# Exploring a minibinder against a HIRAN domain protein

The target is a HIRAN domain-containing protein from Piscirickettsiaceae. All structures and binding outcomes here are computed predictions, with no affinity measurements behind them.

Target sequence: MRLTLRFPIKGLYYYAADALWPHLKTGMHFKIQTEPDNSYDANAIQLFWTNRQGSALIGYIPRQLAKTLAEIYSPHDIENLDNRISYLWRQGKWQEIELQMTLDLPWHKALQSVLLSLWLRKKHQWQRFRRKKSC

Starting 68-residue binder: SFFEFLGPALRAALRRLLEFMEEDERRYPRWRAENPDAEDDPYDAFSPGTREEYEEVRRAIRRALGLP

Here is the predicted structure of the unmutated complex.
Amino acid sequence: MRLTLRFPIKGLYYYAADALWPHLKTGMHFKIQTEPDNSYDANAIQLFWTNRQGSALIGYIPRQLAKTLAEIYSPHDIENLDNRISYLWRQGKWQEIELQMTLDLPWHKALQSVLLSLWLRKKHQWQRFRRKKSC
Amino acid sequence: SFFEFLGPALRAALRRLLEFMEEDERRYPRWRAENPDAEDDPYDAFSPGTREEYEEVRRAIRRALGLP
Repeated sequence: MRLTLRFPIKGLYYYAADALWPHLKTGMHFKIQTEPDNSYDANAIQLFWTNRQGSALIGYIPRQLAKTLAEIYSPHDIENLDNRISYLWRQGKWQEIELQMTLDLPWHKALQSVLLSLWLRKKHQWQRFRRKKSC
Repeated sequence: SFFEFLGPALRAALRRLLEFMEEDERRYPRWRAENPDAEDDPYDAFSPGTREEYEEVRRAIRRALGLP
């Protein structure tokens, strides 16, 4: 089953998104890289901004989705998945990037992934609302 | 019931989601103790202002699955 998922990128606060923000636009894609030597999560999947001079780590695919992808795709196939920025928002130090990915999944995994995607986006909307009110 | 109509695939998907939510609940207290002021984290299901909504969704999923 072919589907498009949207989900927030995790870990933006710790990496290059702040410094690179003026260069980030909807429709751009990131280089995907699996991180099997990650001591906290062997399924970790990195997202890199790239240009002609090099690359910079932006953040990670959510842990829950990374685990689901690892159950279906080889590391090489994960690194070749289509992706694009679908939404960008910033207020002060708060950064949000929503990534859109096109996947081909067995229908039962597609159902799991859709529910996970909706949950991750809903949780992220709650965090956004909370942050806006704090300011 | 509507739950029975949706069948085993939907129940399995909801149980998988519940497993992720409950794993986050187990991991979050230690992470928050180590990062008291962090605003953007992978386990931030229980940040101020989102905890009640998270718990409502978790309870709703448990009810749909016939769990206490």

The binder's first helix lies along the target's L111, L115, L116 and W119, and forms salt bridges with its R63, E71 and K123. A loop follows, then a second helix that rests on the target's W119 and W126. Each round alters the running best, initially this design. Substituted residues are always the binder's, and the residues they touch are the target's.

## Round 1

A13 touches L111 and Q112, R16 pairs with E71, and D40 meets Y13. Does A13->W/R16->Y/D40->T make a weaker binder?

Prediction: Yes, much weaker, with no reliable placement on the target. Tryptophan may crowd the helix face, and tyrosine cannot keep the salt bridge.

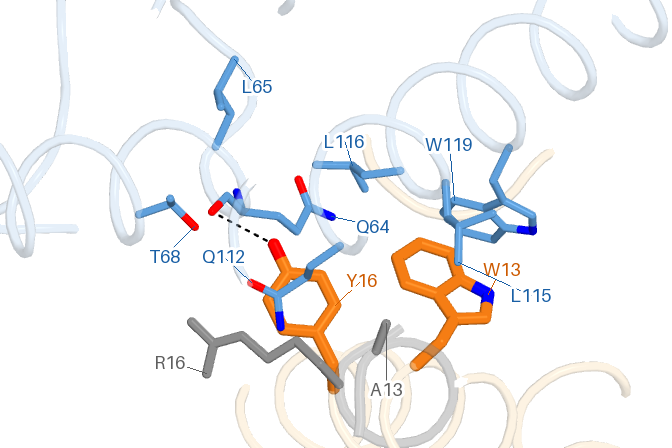
R16->Y and A13->W near Q112, L115 and L116, with old side chains gray, new ones orange and target residues blue. The close-ups each come from a single predicted structure, whose polar contacts are dashed; the text counts only contacts that most of the models share.

## Round 2

L10 grazes L111 and L115, while D41 and P42 brush K10. What consequence does L10->F/D41->Q/P42->T have for binding?

Prediction: Binding weakens. F10 meets L115, Q41 reaches W94 and Q127, and T42 meets Y13 and W94. The binder's P48 loses its backbone hydrogen bond to R130, perhaps because the loop rearranges without proline 42.

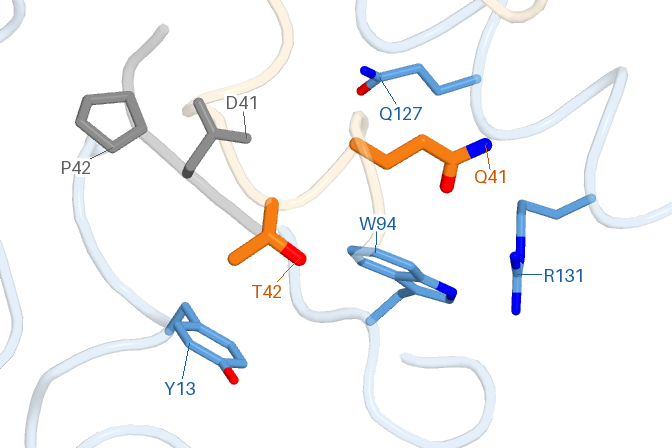
D41->Q and P42->T near Y13, W94 and Q127, with the old binder overlaid on the new pose.

## Round 3

M21 rests on W119, D24 pairs with R63 and K123, and E39 contacts W94 and R131. Does M21->V/D24->Q/E39->M raise, lower or preserve binding?

Prediction: It lowers binding sharply, leaving the pose uncertain. Neutralizing D24 beside positive target residues is one plausible cause.

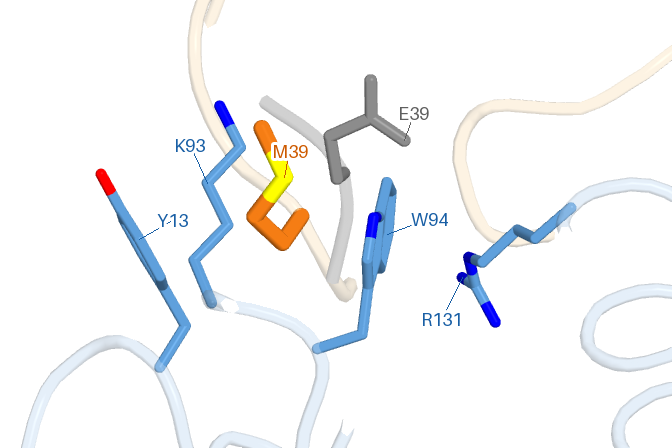
E39->M near Y13, K93, W94 and R131.

## Round 4

F20 lies against Q64, K67 and L116, and R27 sits beside the like-charged R63. Is F20->S/R27->Y expected to increase affinity?

Prediction: No, a large decrease is expected, and no dependable pose emerges. Serine probably leaves the ring's space unfilled.

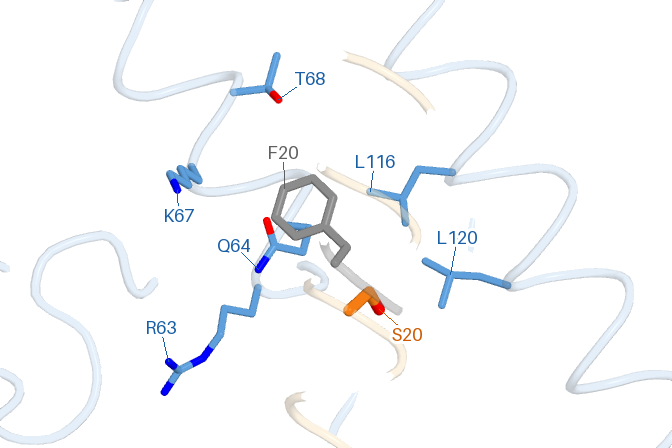
F20->S near Q64, K67 and L116.

## Round 5

F20 contacts Q64, K67 and L116, while T50 touches W126. Would F20->V/T50->L weaken the binder?

Prediction: Yes, greatly, and the complex is poorly defined. Valine is hydrophobic but may lack phenylalanine's reach, though neither substitution is tested alone.

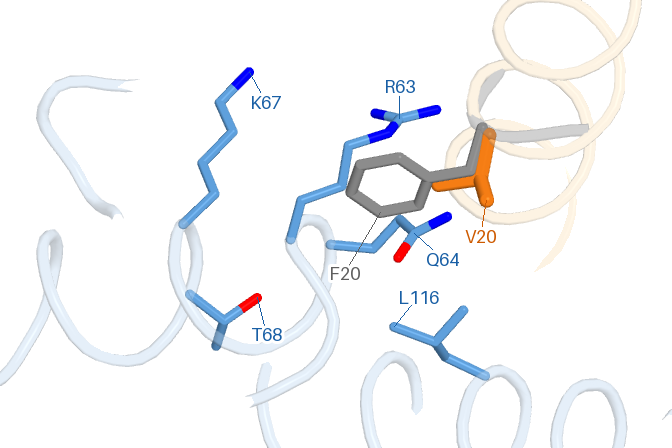
F20->V near Q64, K67 and L116.

## Round 6

E23 forms a salt bridge with R63, and G49 skims R130. How does E23->P/G49->F affect binding?

Prediction: Binding becomes far weaker, with no convincing arrangement. Proline removes the charge and tends to disrupt helices, and the loop may need glycine's flexibility.

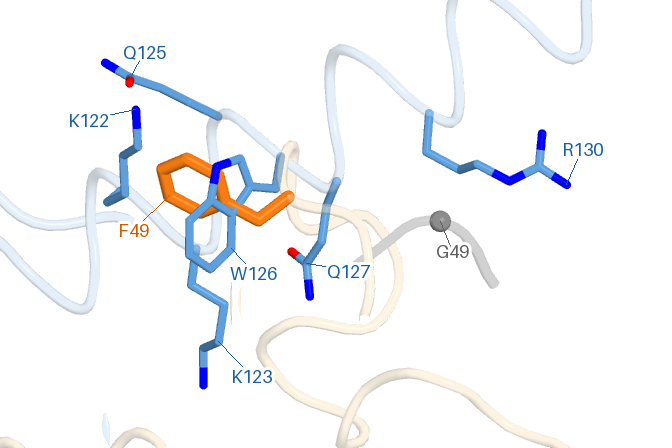
G49->F near W126, Q127 and R130, with the variant overlaid on the earlier pose.

## Round 7

F20 meets Q64, K67 and L116, M21 meets W119, and E39 meets W94 and R131. Does F20->T/M21->L/E39->Q raise, lower or preserve binding?

Prediction: It lowers binding steeply, and the binder's position is unresolved. Losing the ring at 20 is again a suspect.

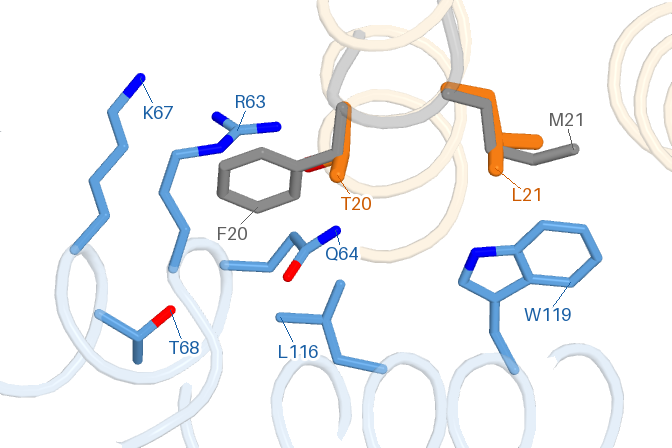
F20->T and M21->L near Q64, K67, L116 and W119.

## Round 8

F20 spans Q64, K67 and L116, and R27 adjoins R63. Should F20->V/R27->H increase affinity?

Prediction: No, a decrease is expected, although a pose survives. V20 retains only Q64, and H27 hardly reaches R63. The binder's R16 also loses its bridge to E71, suggesting that the smaller side chain lets the helix shift.

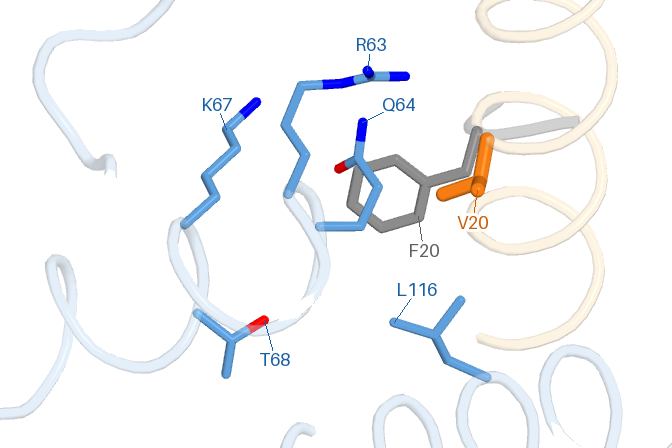
F20->V near R63, Q64, K67 and L116.

## Round 9

D41 brushes K10, and E53 rests on W126. Is the binder weaker with D41->E/E53->Y?

Prediction: Yes, it is weaker. E41 settles against K10, and Y53 touches W119, K122 and W126. The binder's D24, however, loses its bridge to K123, which may outweigh the added packing.

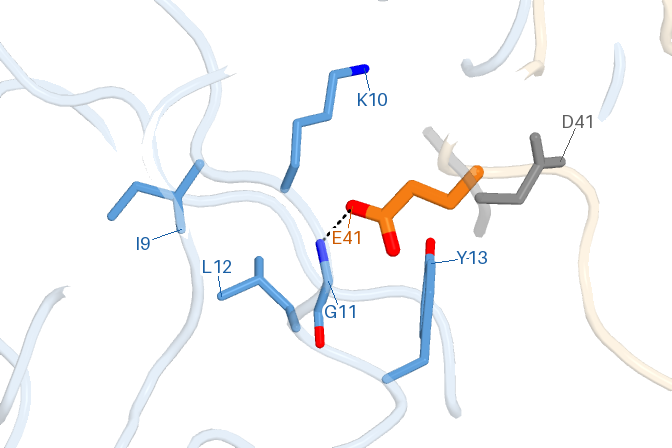
D41->E near K10, G11 and Y13.

## Round 10

F46 has no lasting target contact, and E53 rests on W126. What does F46->Y/E53->K do to binding?

Prediction: Binding strengthens, making this the running best. Y46 still has no steady partner, and K53 stays on W126. Lysine can interact favorably with an aromatic ring, but the contacts do not explain the gain.

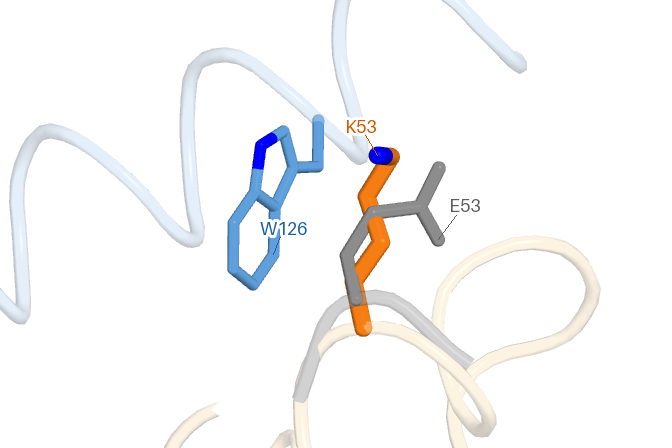
E53->K beside W126.

## Round 11

F20 contacts Q64, K67 and L116, and K53 contacts W126. Does F20->Q/K53->Y raise, lower or preserve binding?

Prediction: It lowers binding drastically, with no trustworthy pose. Glutamine probably cannot replace the ring's packing, and tyrosine 53 has already appeared in a weaker design.

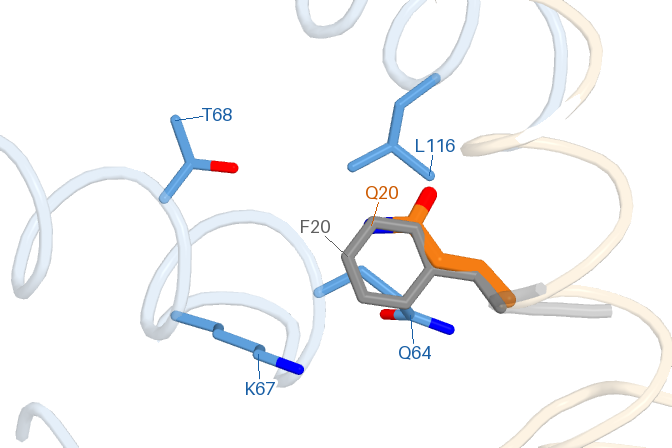
F20->Q near Q64, K67 and L116.

## Round 12

R27 sits near R63, and E39 now pairs with K93. Is R27->M/E39->R expected to increase affinity?

Prediction: No, little change is expected, so the running best stays. M27 has no steady contact, while R39 lies on Y13 and W94 and hydrogen-bonds to K93's backbone. Relieved repulsion and new packing may offset the lost salt bridge.

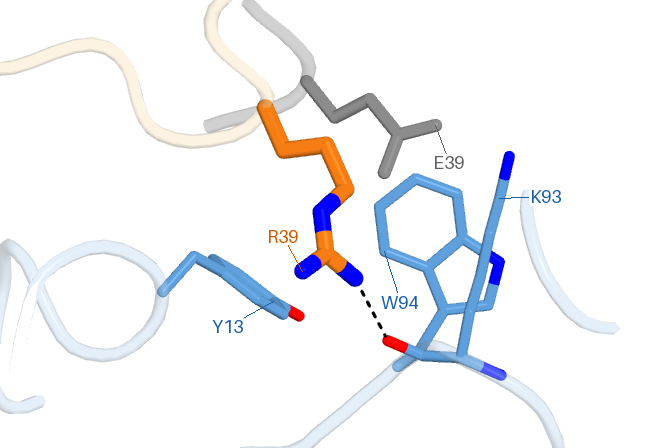
E39->R near Y13, K93 and W94.

## Round 13

A45 lacks a steady partner, and T50 touches W126. Does A45->G/T50->L make a weaker binder?

Prediction: Stronger, in fact, and both substitutions carry forward. G45's backbone hydrogen-bonds to Q127, and L50 covers W126, Q127 and R130. The binder's D44 switches its salt bridge from K10 to R63. Glycine's flexibility and leucine's larger surface may together seat the loop better.

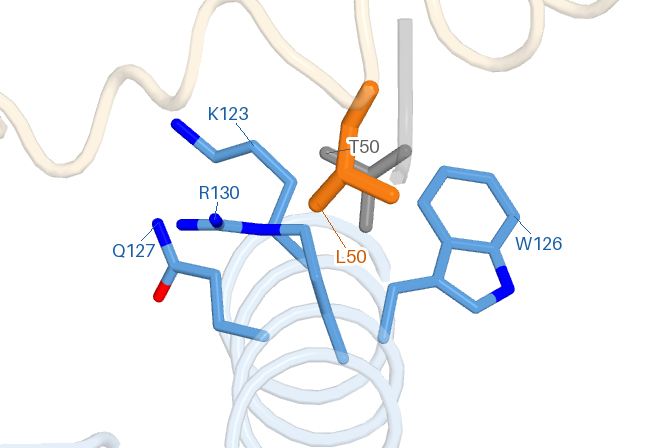
T50->L near W126, Q127 and R130.

## Round 14

M21 rests on W119, G45 bonds to Q127, and L50 covers W126, Q127 and R130. What consequence does M21->E/G45->A/L50->E have?

Prediction: Binding becomes weaker. E21 pairs with K123 and hydrogen-bonds to W119, A45's backbone bonds to K123, and E50 pairs with R130. The binder's L14 leaves L115. The new salt bridges apparently do not repay the lost hydrophobic packing.

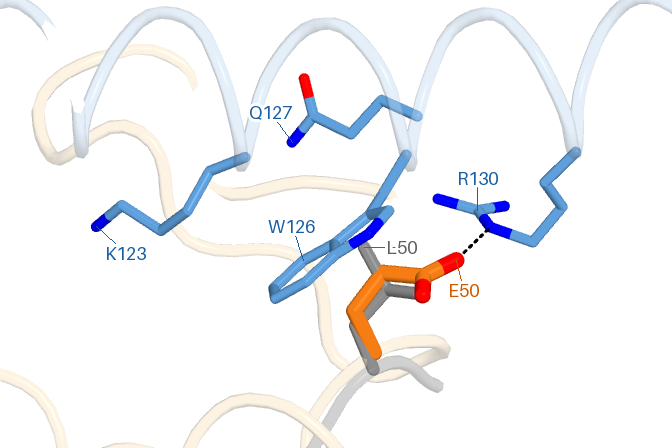
L50->E near W126, Q127 and R130.

## Round 15

A9 touches W107, and E52 has no steady contact. Does A9->L/E52->A raise, lower or preserve binding?

Prediction: It roughly preserves binding, and neither substitution is kept. L9 meets H108, while A52 stays free. The binder's F5 gains W107, but its F20 loses L116 and its Y43 loses Y60, so gains and losses may cancel.

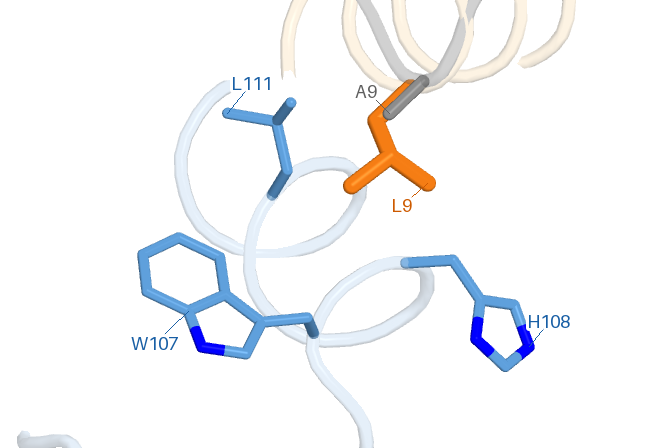
A9->L near W107, H108 and L111.

## Round 16

P42 rests on Y14 and shares a backbone hydrogen bond with G11, while V57 touches W119. Should P42->M/V57->F increase affinity?

Prediction: No, a decrease is expected. F57 stays on W119, but M42 moves to Y13 and W94. The binder's Y43 and D44 lose their packing on Y60 and R63, respectively. As in round 2, proline may be shaping the loop.

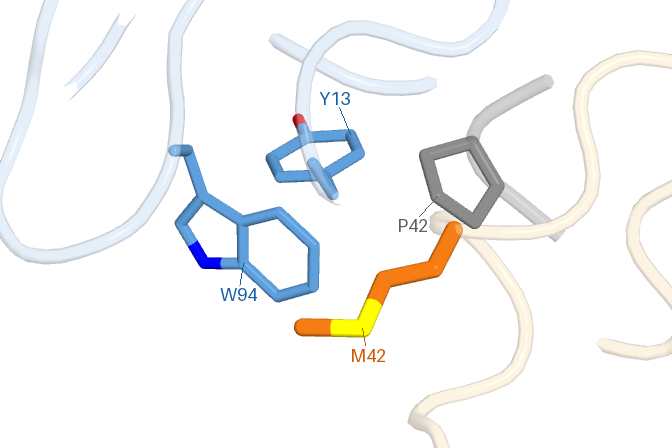
P42->M near Y13 and W94, with the old binder overlaid on the new pose.

## Round 17

A9 touches W107, L14 touches L115, and R32 has no steady partner. Does A9->L/L14->F/R32->K weaken the binder?

Prediction: No, it strengthens it, and all three carry forward. L9 meets H108 and L111, F14 lies on L115, and K32 remains free. The binder's E39 gains a bridge to R130. Larger hydrophobic side chains may cover this target helix better, although L9 brought no net gain in round 15.

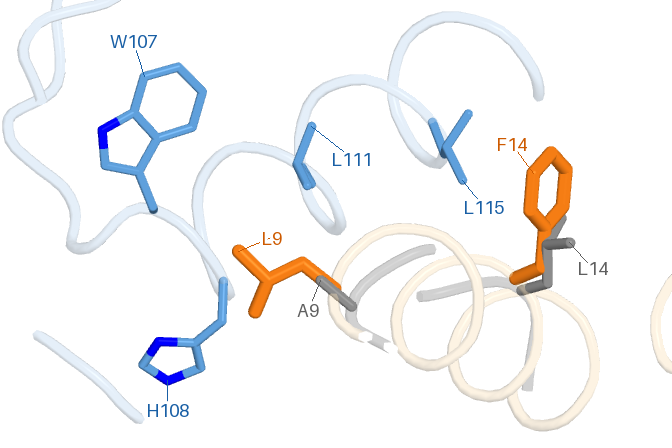
A9->L and L14->F near H108, L111 and L115.

## What the target wants

The best design overall comes from round 17 and carries A9->L/L14->F/R32->K/A45->G/F46->Y/T50->L/E53->K. It is predicted to bind far better than the start, with a confidently modelled interface.

Final sequence: SFFEFLGPLLRAAFRRLLEFMEEDERRYPRWKAENPDAEDDPYDGYSPGLREKYEEVRRAIRRALGLP

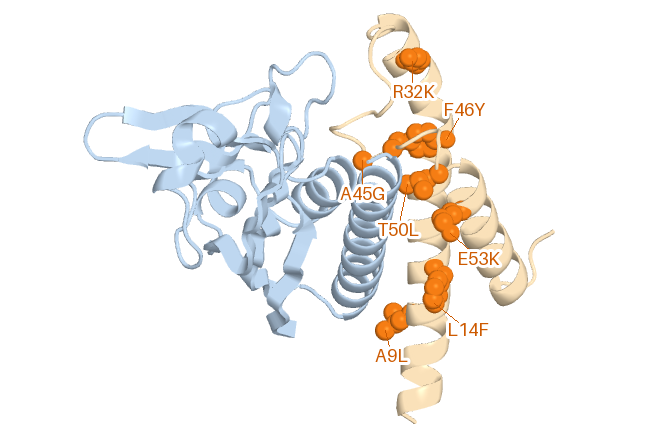
The final complex, with the target pale blue, the binder pale orange and side chains changed from the start as orange spheres.

Because substitutions come in groups, each position's role remains an inference. The predictions favor a hydrophobic first-helix face, with the binder's L9, A13, F14, L17 and M21 along the target's L111, L115, L116 and W119. They especially favor the binder's F20, since every design replacing it fares worse.

Around this face, they favor complementary charges: the binder's R16, D24 and D44 opposite the target's E71, K123 and R63, respectively. In the binder's loop, they favor proline at 42, glycine at 45 and leucine at 50, with Y43 against the target's Y14, Y15 and Y60. The binder's K53, Y54 and V57 complete the cover of the target's W119 and W126.

The predictions argue against small or polar residues at binder position 20, proline within the first helix, tyrosine at 53, and exchanging hydrophobic packing for charge at 21 and 50.